Interviewer: How does a nanobody grip a helical surface where long, charged side chains surround a small hydrophobic patch? That is the problem posed by this barstar domain-containing protein from Nitrobacteraceae.

The target: MRLRRWGRAEARPTEEADRIAMRTIELDASNWRTPPDFVSALKAALGAPEWHGSNVVAFVDSMVAGGINALKPPYVIKVVNATKLAPEVIDLIRAVSSAVERTRVRRLARTGEDVAVSLAIGN

The starting nanobody: EVKLVESGGGLVQPGGSLRLSCAASGSKFIHSLMGWYRQTPGKQRDLVADIDSQGSTEYGDSVKGRFTISRDNTKNTVYLQMNSLKPEDTAVYYCYGLKSPNGAYWGQGTQVTVSS

Here is the predicted structure of the unmutated complex.
């Protein structure tokens, strides 16, 4: 199968995403105190297996490469009520979010396919 | 309609400098990853640099220390300062922006040629 040409400006990929059921899942951060609180909540939202790792690479692998989590693309995970989070928790959330975004673009650049997943702080 | 427009490419001698700009219209990318990939004929696109909404940057190994990415959110524009250019930097440079969760948008590319 020949790949589509990169960089065609006339494509409308965002309209295709609107036809697909989009899940938005909110994670309430109001009682999170430490990075494990975020990690546990994210794993639960993903429906991750018990053996799922807890670092940035593990989340990127399962969210973008896929195949092991019960939650299937497309989805948005929003962390809400995050105004009082400790800096180390905020830093981990941002690290996962950025790594997911970068991996999406690298996969798209390599294969032409995008895995429509995201993690964001929704304050 | 979303458009990303690159500018600033051209012909330059080895050791020279160029500054690429990419301006977005039709949508704002101030909360999104923006950056540059480059492609030589017959090769896959390679990461040059990107910058996320928090200002965190990443660079391809071959350009670290020579290229600097920055963004101006008031102009919805990303810049690539390219110093100490080498012949192997010759490529088409593609701007991109990720509008999460929807997808990535790509410019049409600007040619950079580093040659004596």

Designer: Initially, CDR2 meets the target's R94, S98, R102 and R106, while CDR3 and the framework cover its V105 and L108. The structures and binding changes here are computed, not observed. Numbering is sequential along each chain, with no antibody scheme. Mutated residues are always the binder's, and the partners they touch are the target's.

Interviewer: In CDR2, D50 forms a salt bridge with R102, while D52 and Q54 hydrogen-bond to S98 and R94 respectively. Say we engineer in D50N, D52P and Q54R. Gain, loss or no real change?

Designer: A large predicted loss. The bridge and both bonds disappear, and R54 sits beside R94. Removing acids and adding a base probably suits these arginines poorly.

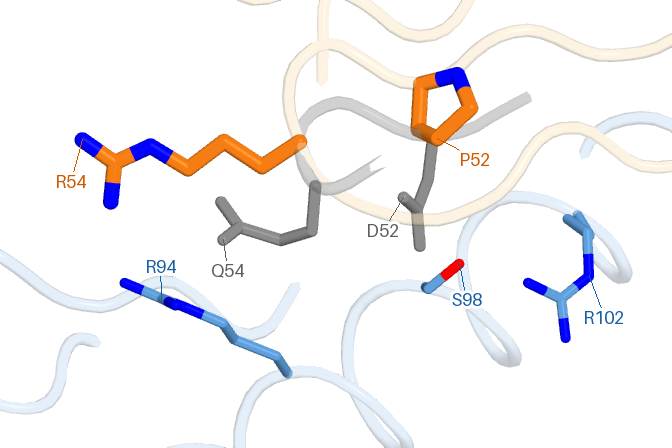
Q54R and D52P near the target's R94, S98 and R102, with old side chains gray, new ones orange and target residues blue. The close-ups each come from a single predicted structure, whose polar contacts are dashed; only those that persist from model to model count as bonds in the text.

Interviewer: S56 makes a backbone hydrogen bond with R102. Gain, loss or no change from S56I with D52K and Q54R?

Designer: A predicted loss. K52 pairs with E101, but the binder shifts, that backbone bond goes, and R54 again faces a like charge, which may outweigh the new pairing.

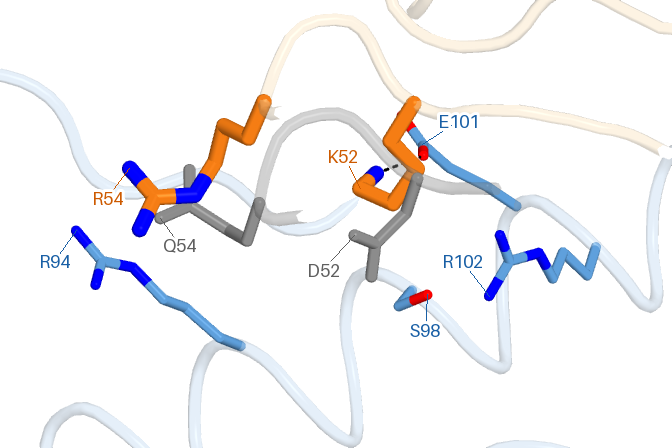
D52K and Q54R with the target's R94, S98, E101 and R102.

Interviewer: In CDR3, S100 grazes E101, R104 and S118, and A104 grazes L108 and D114. Is binding diminished in the D50F, S100N, A104I mutant?

Designer: Yes, sharply, in the prediction. No reliable binding geometry emerges, so contacts cannot explain it, though losing the D50 salt bridge is a suspect.

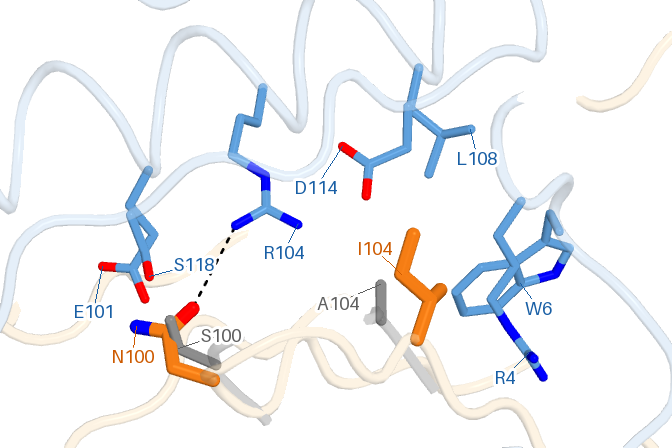
A104I and S100N with the target's E101, R104, L108 and D114.

Interviewer: L33 in CDR1 rests against E101 and R102, L98 against E101 and V105, and G103 brushes R104 and D114. Is binding lower or higher after L33F, L98E and G103N?

Designer: Predicted to be much lower, again without a trustworthy placement. An acid beside E101 could be repulsive, but that is conjecture.

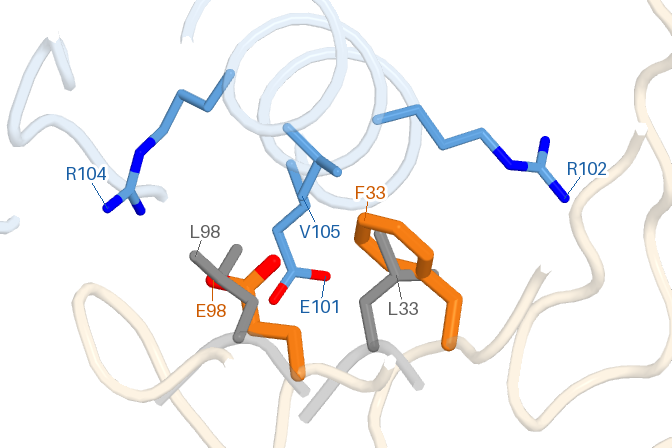
L33F and L98E with the target's E101, R102 and V105.

Interviewer: N102 lightly touches T14, A17, R104 and D114. Tighter or looser after N102D with S56Q and S100W?

Designer: Looser, as modelled. Q56 keeps the backbone bond and W100 reaches M22, V76 and S118, but D102 has no lasting partner. The binder's P101 loses its hold on V76 and R104, so tryptophan may be displacing the loop.

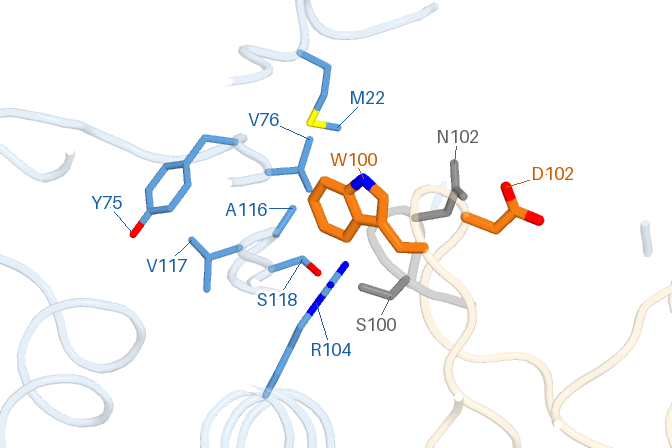
S100W and N102D with the target's M22, V76, R104 and S118.

Interviewer: Q54 still bonds to R94, K99 has no steady partner, and A104 only skims L108 and D114. Say we introduce Q54F, K99A and A104I. Gain, loss or no real change?

Designer: A predicted gain, and this becomes the best design so far. F54 lies against R94, A99 stays free, and I104 packs against R104, V105, L108 and D114. As the binder shifts, its N102 reaches M22 and the backbone of Y75. Better hydrophobic coverage is plausible, though no mutation is isolated.

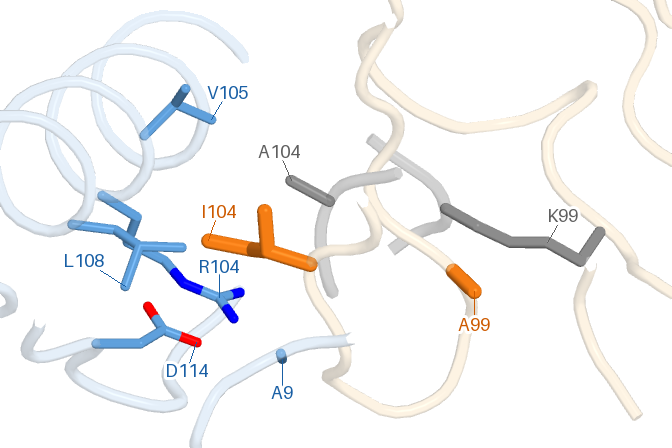
A104I and K99A with the target's R104, V105, L108 and D114.

Interviewer: On that background, D50 still bridges to R102, L98 touches E101 and V105, and S100 is free. Gain, loss or no change from D50Y, L98F and S100V?

Designer: A computed loss. F98 keeps the same partners and V100 finds none. Y50 hydrogen-bonds to R102, probably a poor substitute for charge pairing, and the binder's S56 and E58 lose contacts with that arginine.

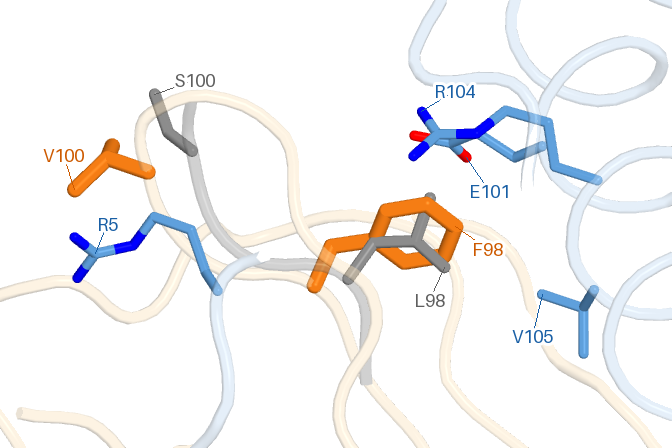
L98F and S100V with the target's E101, R104 and V105.

Interviewer: F54 leans on R94, E58 bridges to R102 and R106, and P101 grazes M22, V76 and S118. Is binding diminished by F54D, E58N and P101G?

Designer: No, it is predicted to be about the same, and the mutations are not kept. D54 forms a salt bridge with R94, perhaps offsetting those lost at 58 and the loosened contacts around G101.

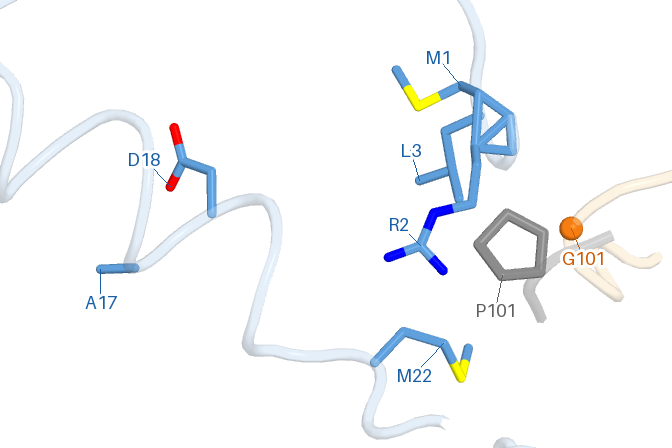
P101G with the target's A17, D18 and M22.

Interviewer: Y105 now rests on R8. Lower or higher binding after Y105F with L98M and S100Y?

Designer: Neither; the prediction is essentially unchanged, so the best design so far stands. F105 retains R8, M98 touches E101 and R104, and Y100 makes no steady contact. The swaps seem to preserve comparable packing.

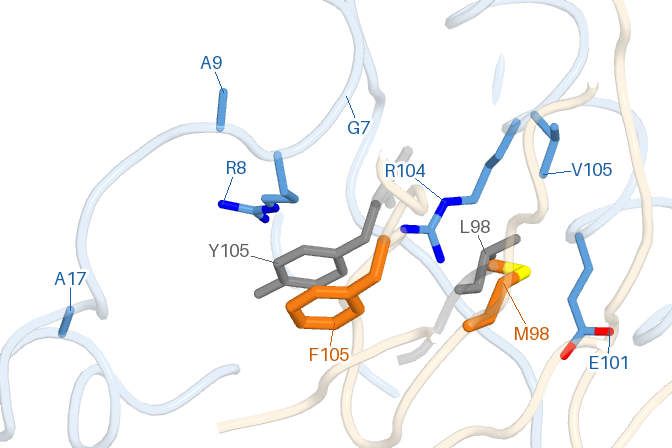
L98M and Y105F with the target's R8, E101, R104 and V105.

Interviewer: S32 brushes E101, and D52 now engages both S98 and R102. Tighter or looser after S32I, D52N and F54Y?

Designer: Looser, by prediction. I32 packs against E101 and Y54 bonds to the backbone of R94, but N52 loses its grip. The binder's L33 also loses a backbone hydrogen bond with E101, which may contribute.

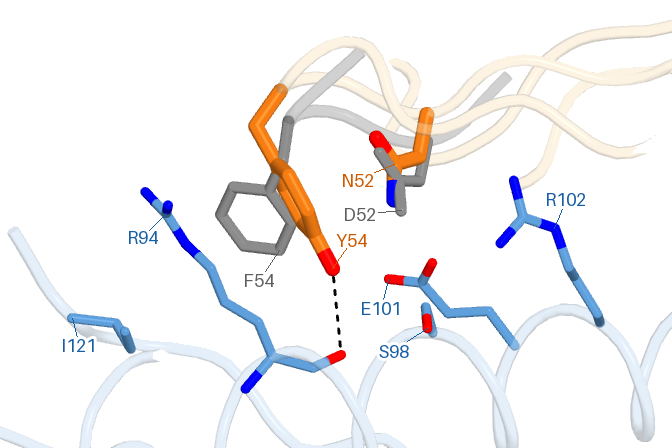
D52N and F54Y with the target's R94, S98 and R102.

Interviewer: S32 and L98 both neighbor E101, and G103 now has no partner. Say we make S32E, L98Y and G103V. Gain, loss or no real change?

Designer: A modelled loss. Y98 adds hydrogen bonds to R104 and the backbone of V117, and V103 skims R104. However, E32 probably repels E101, and L33's backbone bond disappears again.

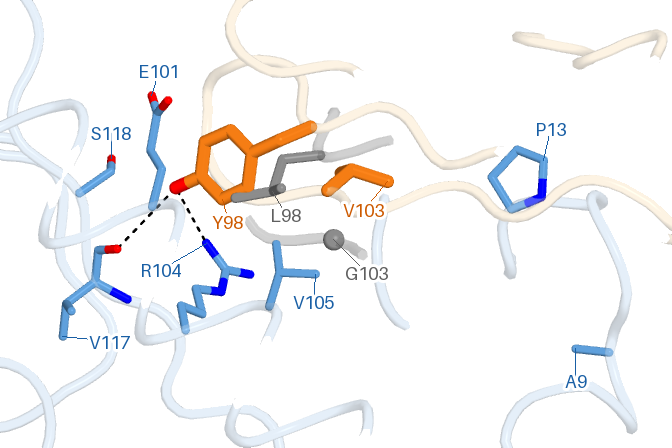
L98Y and G103V with the target's E101, R104 and V117.

Interviewer: D52 holds S98 and R102, L98 meets E101 and V105, and P101 makes only glancing contacts. Gain, loss or no change from D52Y, L98T and P101V?

Designer: A predicted loss. Y52 bonds to S97, T98 to E101, and V101 packs against M22 and V76. The cost may lie elsewhere: the binder's L33 loses its backbone bond, and its N102 lets go of M22 and Y75.

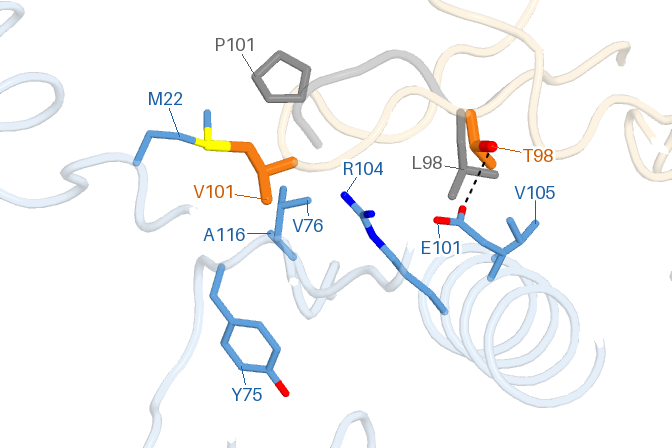
P101V and L98T with the target's M22, V76 and E101.

Interviewer: L33 sits against E101 and R102, S56 bonds to R102, and Y105 touches R8. Is binding diminished in the L33F, S56E, Y105I mutant?

Designer: Yes, greatly, as computed. E56 keeps its bond, I105 loses R8, and F33 extends to V105. The ring may nudge the binder aside, since its N102 loses hydrogen bonds to Y75, R104 and A116.

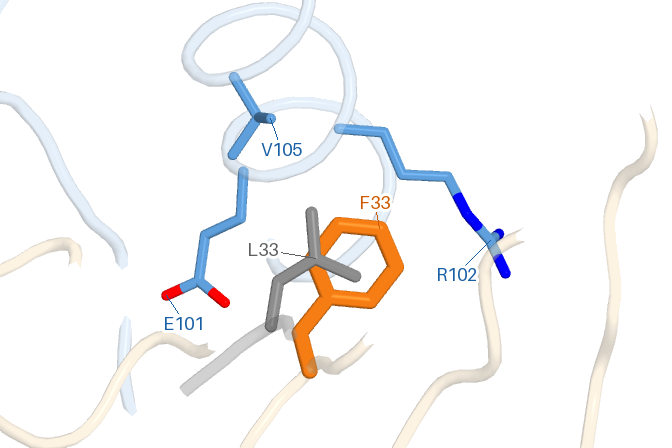
L33F with the target's E101, R102 and V105.

Interviewer: I51 just reaches R102, beside the contacts D52 and F54 make with S98, R102 and R94. Lower or higher after I51S, D52G and F54L?

Designer: Lower, in the prediction. L54 keeps R94, but S51 and G52 offer almost nothing, and the binder's L33 and N102 lose bonds to E101 and Y75. A more flexible CDR2 could be responsible.

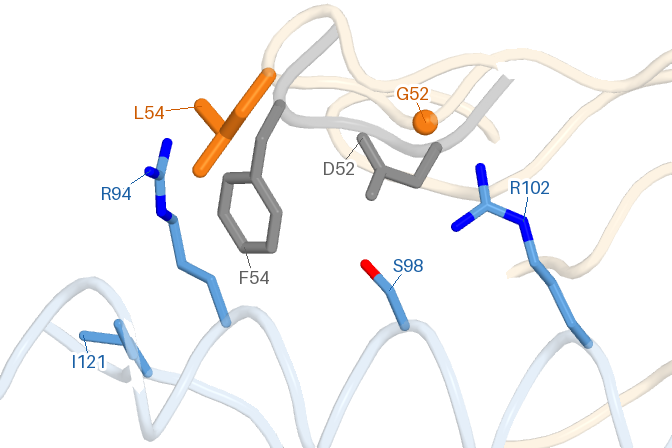
D52G and F54L with the target's R94, S98 and R102.

Interviewer: D52 still holds S98 and R102, L98 touches E101 and V105, and G103 is free. Tighter or looser after D52S, L98V and G103R?

Designer: Predicted tighter, making this the best design so far. S52 gives up the salt bridge and V98 keeps only E101, but R103 forms a salt bridge with D18. That may drive the gain, although the mutations come together. The acid at 52 appears dispensable here.

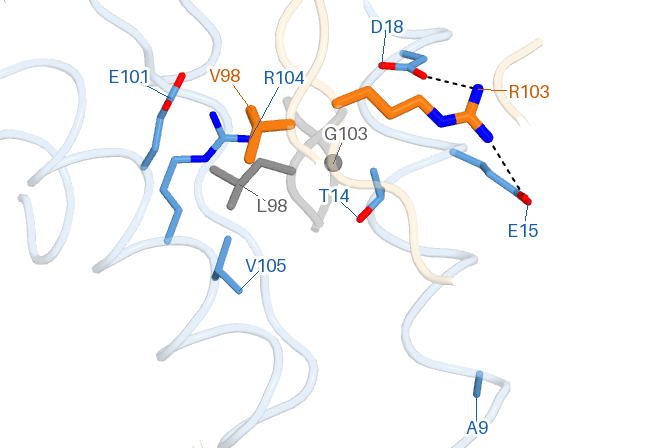
G103R and L98V with the target's D18, E101 and V105.

Interviewer: In that design, Y96 covers V105, V98 touches E101, and I104 meets R104, V105 and L108. Say we engineer in Y96N, V98L and I104V. Gain, loss or no real change?

Designer: No real predicted change, so they are not carried forward. N96 hardly reaches V105, but L98 keeps E101 and V104 still covers V105 and L108, which may suffice.

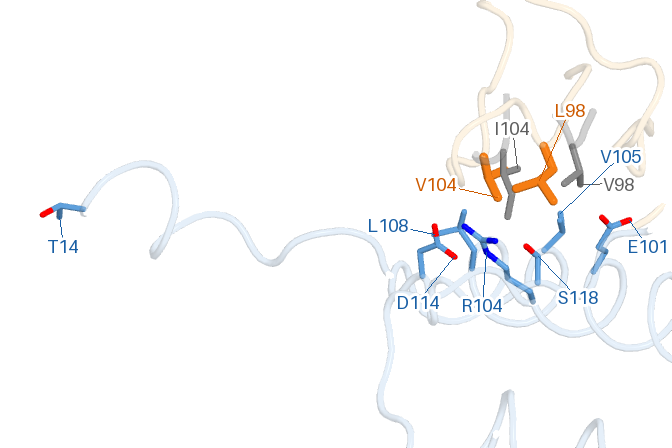
I104V and V98L with the target's E101, V105 and L108.

Interviewer: S32 and L33 now both bond to E101. N102 packs against M22, V76 and V117, and bonds to R104 and the backbones of Y75 and A116. Gain, loss or no change from S32E, L33R and N102D?

Designer: A large predicted loss. R33 pairs with E101 but crowds R102 with like charge, and the binder's D50 loses its bridge there. E32 faces E101, while D102 drops the bonds to Y75 and A116, plausibly because aspartate's side chain cannot donate hydrogen bonds.

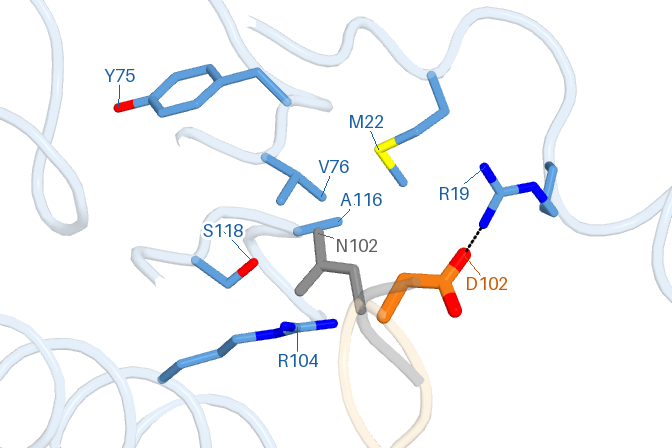
N102D with the target's M22, Y75, R104 and A116.

Interviewer: With L33 on E101 and R102, Y96 on V105, and N102 in that network, is binding diminished by L33F, Y96W and N102K?

Designer: Yes, heavily, as modelled. F33 and W96 keep their packing partners, but K102 retains only M22 and a backbone bond with R104. Lysine probably cannot reproduce the short amide's geometry, and F33 may share the blame.

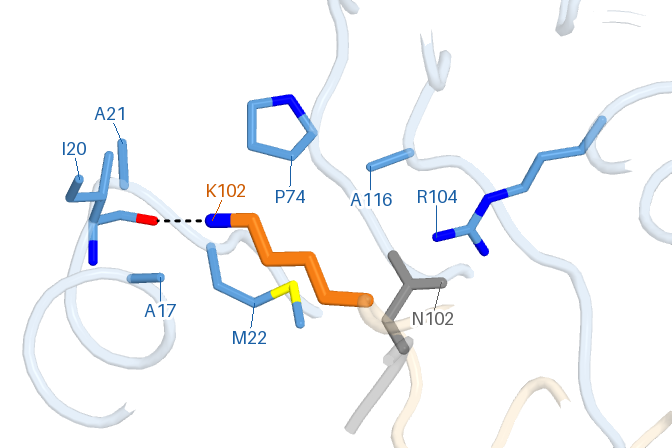
N102K with the target's M22, R104 and A116.

Interviewer: Which design is best overall?

Designer: The one carrying D52S, Q54F, L98V, K99A, G103R and A104I. It is predicted to bind better than the start, with a confidently modelled interface.

Its sequence: EVKLVESGGGLVQPGGSLRLSCAASGSKFIHSLMGWYRQTPGKQRDLVADISSFGSTEYGDSVKGRFTISRDNTKNTVYLQMNSLKPEDTAVYYCYGVASPNRIYWGQGTQVTVSS

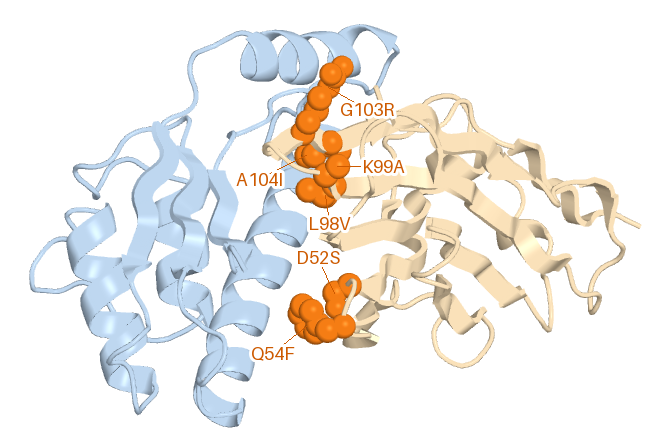
The final complex, with the target pale blue, the binder pale orange and side chains that differ from the start as orange spheres.

Interviewer: What does this target want from a binder?

Designer: The predictions favor an acid at binder position 50 facing the target's R102, supported by S56 and the more replaceable E58. They favor leucine at 33 against the target's E101, and an aliphatic residue at 104 joining the binder's Y37 and W106 over the V105 and L108 patch. Asparagine at 102 supplies a hydrogen-bond network, and arginine at 103 reaches the target's D18. Position 54 can meet the target's R94 with a ring or perhaps an acid, and 98 accepts medium-sized hydrophobic residues.

They disfavor arginine at 54, glutamate at 32, a bulkier residue at 33, and replacing D50 or N102. These are inferences from combined mutations, but new contacts repeatedly fail to help when established ones are lost.